Biochemist: How does a nanobody grip a surface where greasy and aromatic side chains lie beside acidic ones that are costly to strip of water? That is the problem posed by the bacterial ribosomal silencing factor RsfS.

The target sequence is: MEPLELAKKVVEILDELKAENIVMLDVKGMTPMCDYFVIATIISPLQSQAIVDRLEQFGKQQKVPRNLEGGPSSKWILVDLGDVIVHLFGKEERLYYNLEELWKRKS

The starting nanobody is: QVQLQESGGGLVQAGGSLRLSCKASGIIAFLYTMTWYRQAPGKERELVALIKIDGSTDTVDSVKGRFTISRDNVQNTVYLEMNNLKPEDTAVYYCNAENEGMGLNYWGQGTQVTVSS

Predicted starting complex, target first:
């Protein structure tokens, strides 16, 4: 699956599980680690676990990497799917770390 | 498995220079606050320099102007450039990766720096 298609499917999964303010960033060429960040706000550990479980199942089906950093109670959870890295944040932590501004393409 | 691998230590004369490297694997180093610590024999481990996720850096006063922390996101590596080395800089230097949001903290094994007079 092409990296953009993988990222779009991740966005669909997050939307189905009611993650808030889902943003996809094209980071191709800014780092060799992936092509896209997908960033979303989560509101509970239960939602986080459901999202992580679903993303791990999806990654297995697509035969891509499935590395998890952070636990269900963490305020920042990272799911590494290879070409796509998913960042799940609590609302305050998302504003504090501000990855969207750091990784936005600039002229 | 997460691994922080320090290298570049060794024996150097006072006034000399070294560049330490901390190569990260199993994590994306620019998503962590990366810190160099050092520990001399019989002393507490002390912070030397750090680089935050946003790329901002800080160094302790005792090495300010002599040591510079930097990172290479392509190589997933953090550097400590040490200039005008003094015998009091003799220590084991450790790389640390911390992300408070994820609740994660990792340490390297350390690299020896010995500065002779």
């Amino acid at each position: 699956m092409e990296p953009l298609e993988l990222a779009k499917k991740v966005v669909e999964i997050l939307d189905e599980l009611k993650a808030e303010n889902i943003v996809m960033l094209d980071v191709k060429g800014m780092t060799p680690m992936c092509d896209y960040f997908v960033i979303a706000t989560i509101i509970s550990p239960l939602q986080s676990q459901a999202i992580v479980d679903r993303l791990e199942q999806f990654g297995k089906q697509q035969k891509v990497p499935r590395n998890l950093e952070g636990g269900p109670s963490s305020k920042w959870i990272l799911v590494d799917l290879g070409d796509v890295i998913v960042h799940l944040f609590g609302k305050e932590e998302r504003l504090y770390y501000n990855l969207e501004e750091l990784w936005k393409r600039k002229s | 498995q997460v691994q922080l691998q320090e290298s570049g230590g060794g024996l150097v004369q006072a006034g000399g220079s070294l560049r330490l490297s901390c190569k990260a694997s199993g994590i994306i180093a620019f998503l962590y606050t990366m810190t160099w610590y050092r520990q001399a024999p019989g002393k507490e481990r002390e912070l030397v320099a750090l680089i935050k996720i946003d790329g901002s850096t800080d160094t302790v006063d005792s090495v300010k102007g002599r040591f510079t922390i930097s990172r290479d996101n392509v190589q997933n590596t953090v550097y400590l450039e040490m200039n005008n080395l003094k015998p009091e800089d003799t220590a084991v230097y450790y790389c640390n990766a911390e992300n408070e949001g994820m609740g994660l903290n990792y340490w390297g094994q350390g690299t020896q720096v010995t500065v002779s007079s």

Structural biologist: Every structure and binding outcome here is computed, with nothing measured. Numbering runs sequentially along each chain, without an antibody scheme. Substitutions are always in the nanobody, and each variant is compared with the parent sequence, the best design so far.

Biochemist: Take M102L with L104H, in CDR3. M102 lies against target W76 and L78, its backbone hydrogen-bonding to target S74, while L104 touches target E69.

Structural biologist: The pair is predicted to be severely damaging. No reliable binding mode emerges, and this variant cannot separate the two effects.

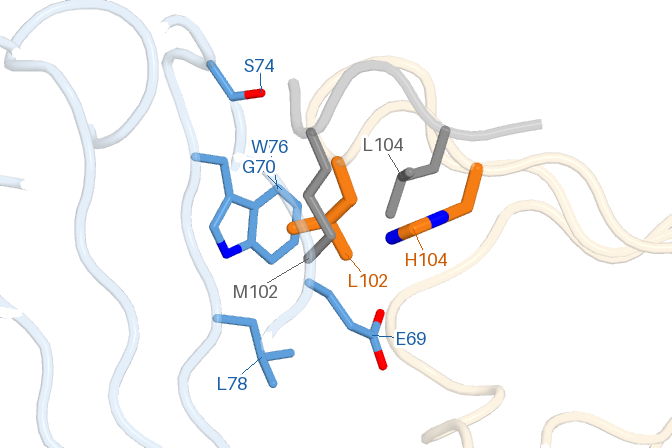
M102L and L104H near target E69, S74, W76 and L78, with old side chains gray, new ones orange and target residues blue. In every panel, a dashed line is a polar contact in that particular model; the text goes by what most predictions agree on, which may be fewer bonds.

Biochemist: What about G101A? This CDR3 glycine hydrogen-bonds to the backbone of target K75 and W76, and to target Y97.

Structural biologist: Predicted binding is improved, so A101 joins the parent sequence. The backbone pairing survives, and packing against target W76 and Y97 replaces the bond to Y97. The methyl group probably fills a small space between the rings.

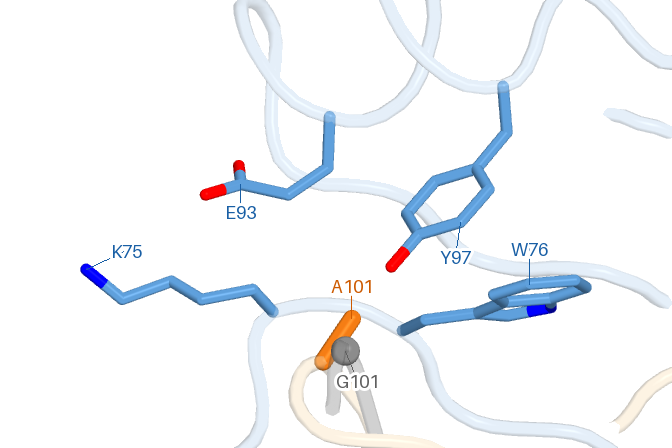
G101A with target K75, W76, E93 and Y97.

Biochemist: Next come F30Q and M102E. In CDR1, F30 touches target T31, F37 and W103; M102 still covers target W76 and L78.

Structural biologist: Predicted affinity falls sharply, with no dependable placement of the nanobody. Both put polar groups against largely nonpolar surfaces, so either could be responsible.

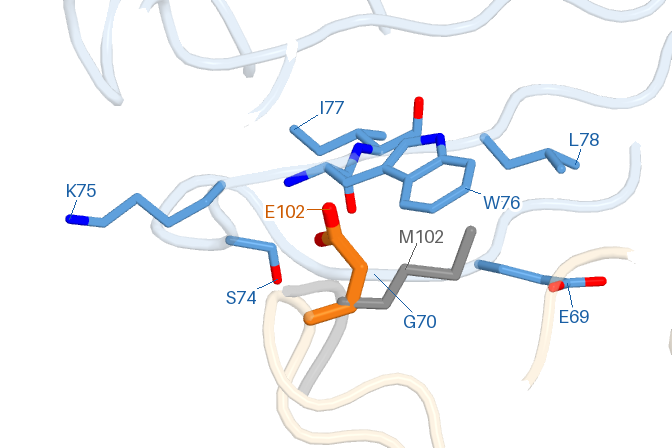
M102E overlaid on the parent's pose, near target E69, S74, W76 and L78.

Biochemist: And Y32F with L104Y? Y32, in CDR1, hydrogen-bonds to target E69, which L104 also touches.

Structural biologist: Together they are predicted to destabilize the complex greatly, leaving its arrangement uncertain. Phenylalanine lacks the bonding hydroxyl and tyrosine adds bulk at 104, but neither cause is isolated.

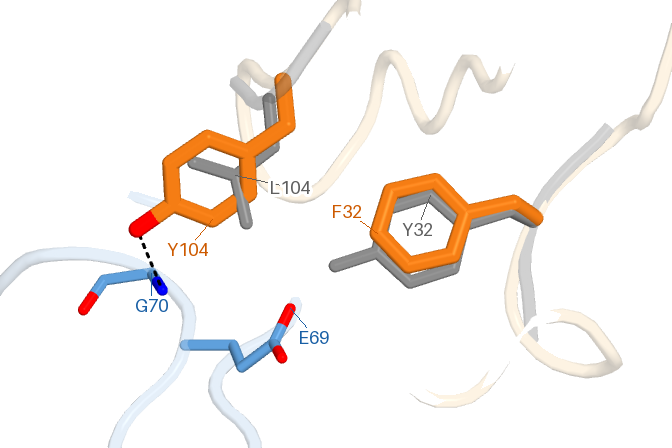
Y32F and L104Y beside target E69 and G70.

Biochemist: Suppose that hydrogen-bonding tyrosine alone changes, as Y32H?

Structural biologist: That is predicted to be tolerated, with no clear gain, so Y32 stays. Histidine also bonds to target E69, suggesting that another donor can serve. Nanobody I27 and I28 pick up contacts with target E69 and L78, respectively.

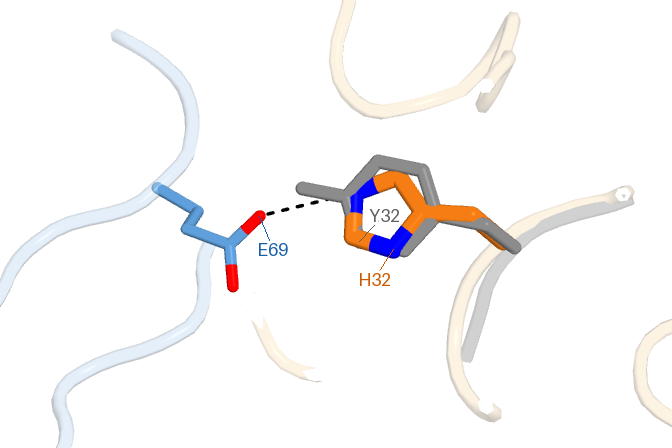
Y32H beside target E69.

Biochemist: Now I27S with Y32D. I27, in CDR1, only grazes target E69, the partner of Y32.

Structural biologist: Predicted binding is reduced. The nanobody shifts: S27 meets target M33, D32 bonds to target Y97, and nanobody L31 leaves target W76. Repulsion between aspartate and target E69 is plausible, though I27S may contribute.

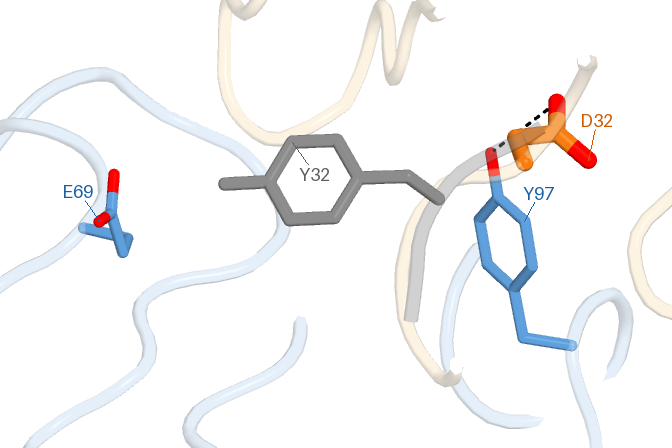
Y32D with target E69 and Y97.

Biochemist: How do Y32I and A101I fare? They replace the donor to target E69 and the methyl against target W76 and Y97.

Structural biologist: They are predicted to be highly damaging, and no convincing complex forms. Isoleucine cannot supply the hydrogen bond at 32 and may be too large at 101; either might suffice.

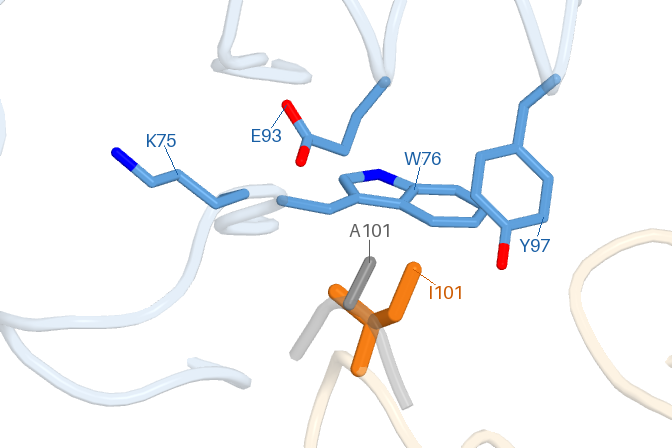
A101I among target K75, W76, E93 and Y97.

Biochemist: Consider I28Y, in CDR1, where the isoleucine rests on target M33.

Structural biologist: Predicted affinity rises, and Y28 enters the parent sequence. Tyrosine keeps target M33, reaches target I85 and hydrogen-bonds to target D80, although nanobody F30 loses target T31. A ring with a polar tip seems suited to this greasy patch with an acidic edge.

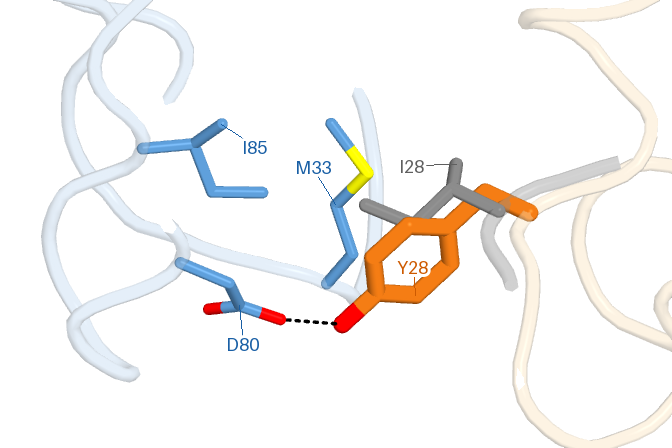
I28Y with target M33, D80 and I85.

Biochemist: Then Y28N, replacing the ring that spans target M33, D80 and I85?

Structural biologist: Predicted binding is greatly reduced. Only the contact with target M33 remains. Asparagine is probably too short to reach the acid and too polar to pack as isoleucine does.

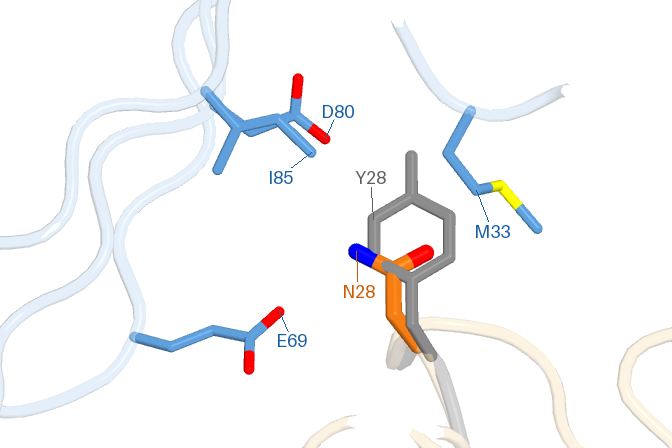
Y28N with target M33, E69, D80 and I85.

Biochemist: K52E reverses a charge in CDR2, at a lysine with no consistent target contact.

Structural biologist: Predicted binding is essentially unchanged, and the parent sequence stands. Glutamate finds no steady partner either, which probably explains the indifference.

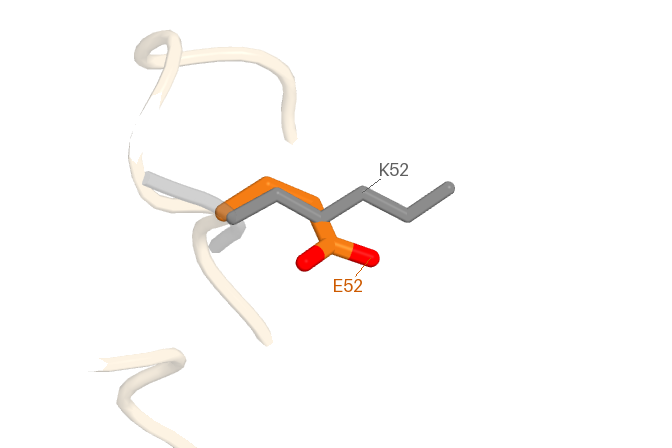
K52E, with no target residue close enough to draw.

Biochemist: What of F30W? The phenylalanine now sits against target F37 and W103.

Structural biologist: It is predicted to be tolerated, and is not carried forward. Tryptophan adds target M33 and L99, but nanobody L31 trades target H87 for L78, and nanobody D54 loses target L102. The gains and losses may cancel.

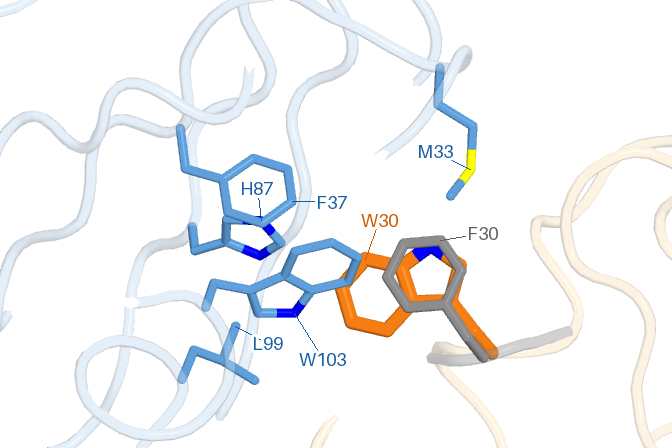
F30W among target M33, F37, H87, L99 and W103.

Biochemist: Y28R also replaces the tyrosine that packs against target M33 and I85 and bonds to target D80.

Structural biologist: Predicted affinity holds about level, so tyrosine stays. Arginine retains the packing on target M33 and I85, forms a salt bridge with target D80, and bonds to the target backbone at M33 and G82. Its long stem and polar end apparently do the same job.

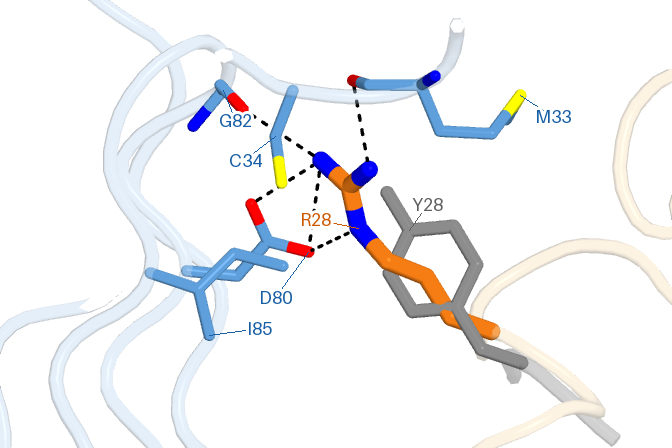
Y28R with target M33, C34, D80, G82 and I85.

Biochemist: And L104S, shrinking the leucine that leans on target E69?

Structural biologist: Predicted binding is about the same, and L104 remains. Serine and nanobody Y106 both hydrogen-bond to target E69, perhaps compensating for the lost packing.

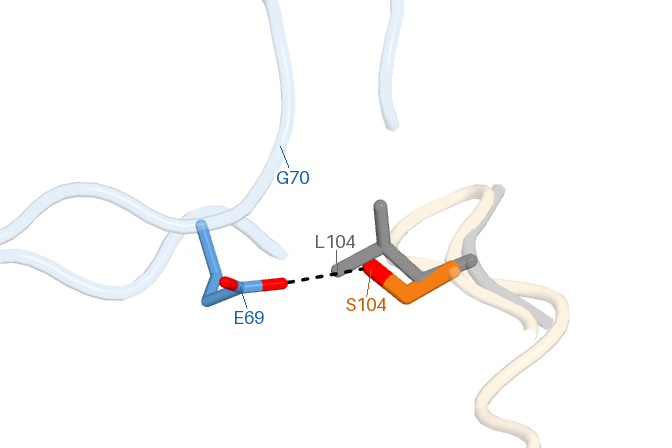
L104S beside target E69 and G70.

Biochemist: What does M102L do alone, where methionine covers target W76 and L78 and its backbone bonds to target S74?

Structural biologist: It is predicted to destabilize the complex severely, with no trustworthy pose. Hydrophobicity seems insufficient; the flexible, unbranched methionine may fit where leucine cannot. This substitution could also account for the earlier result with L104H.

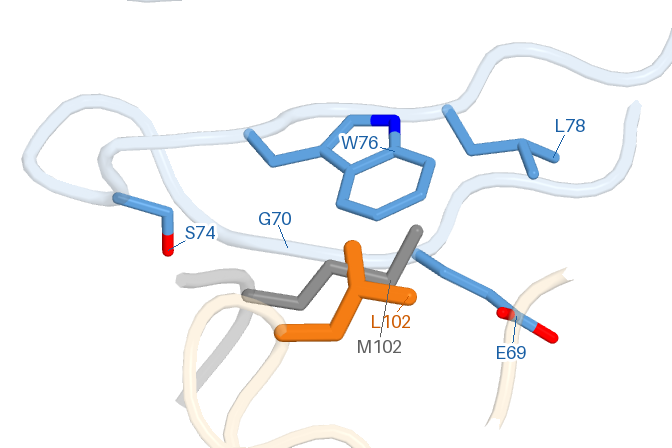
M102L near target E69, G70, S74, W76 and L78.

Biochemist: Take E98R with M102I. E98, in CDR3, has no stable target contact, whereas M102 has those same partners.

Structural biologist: Predicted affinity falls steeply. R98 makes no lasting contact. I102 keeps target S74 and W76 but exchanges target L78 for E69. Branching may again fit poorly, although an indirect effect of E98R remains possible.

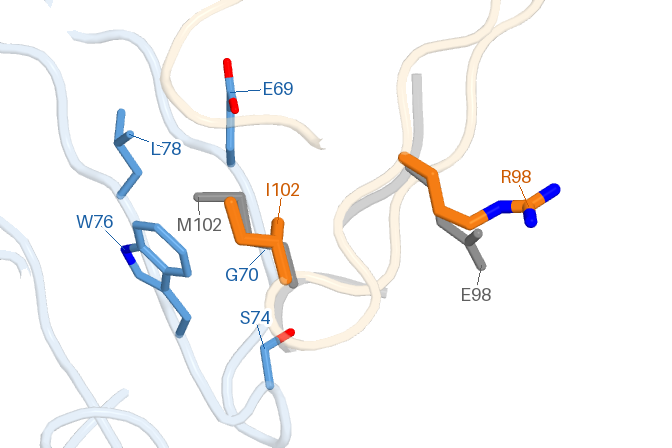
M102I and E98R, with target E69, S74, W76 and L78.

Biochemist: Now L31F with K52E. L31, in CDR1, touches target W76 and H87, while K52 lacks a regular partner.

Structural biologist: This pair is predicted to be advantageous, and both are kept. F31 retains those contacts and adds target M33, F37 and L78, while E52 stays unengaged. Since K52E alone makes little difference, the gain probably comes from the ring filling this hydrophobic surface more fully.

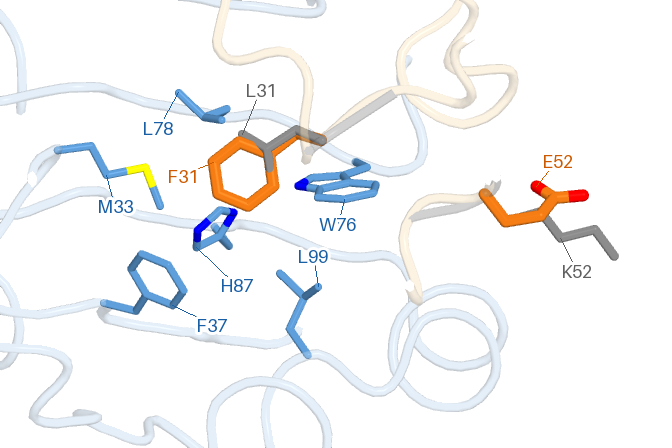
L31F and K52E, with target M33, F37, W76, L78, H87 and L99.

Biochemist: Which design is best overall?

Structural biologist: That last variant, carrying I28Y, L31F, K52E and G101A. Its predicted binding is greatly improved over the start, and its interface is modelled with confidence.

Its sequence is: QVQLQESGGGLVQAGGSLRLSCKASGIYAFFYTMTWYRQAPGKERELVALIEIDGSTDTVDSVKGRFTISRDNVQNTVYLEMNNLKPEDTAVYYCNAENEAMGLNYWGQGTQVTVSS

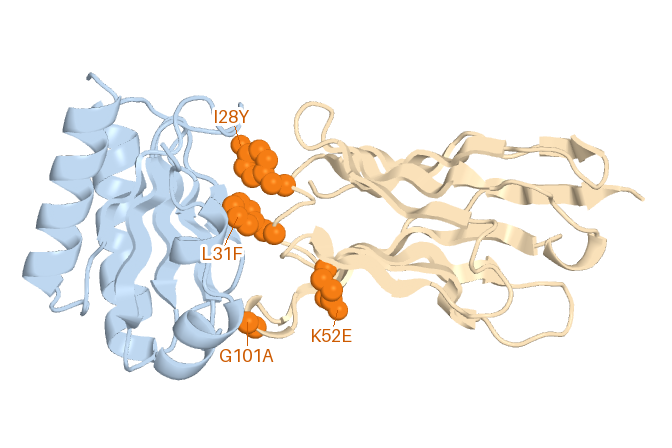
The final complex, with the target pale blue, the nanobody pale orange and side chains that differ from the start as orange spheres.

Biochemist: So what does this target want from a binder?

Structural biologist: The predictions favor close packing around target W76, supplied by nanobody F31, I53, N99, A101 and M102. They favor phenylalanine over leucine at 31, an aromatic at 30 against target W103, alanine over glycine at 101 with its backbone pairing intact, and methionine at 102. The acidic edges suit hydrogen-bond donors: tyrosine or arginine at 28 for target D80, and tyrosine or histidine at 32 for target E69. Position 104 accepts leucine or serine, and 52 either charge.

They most clearly disfavor asparagine at 28 and leucine at 102. On evidence from paired substitutions only, they also argue against isoleucine or glutamate at 102, glutamine at 30, a bulky residue at 101 or 104, and removing the donor at 32.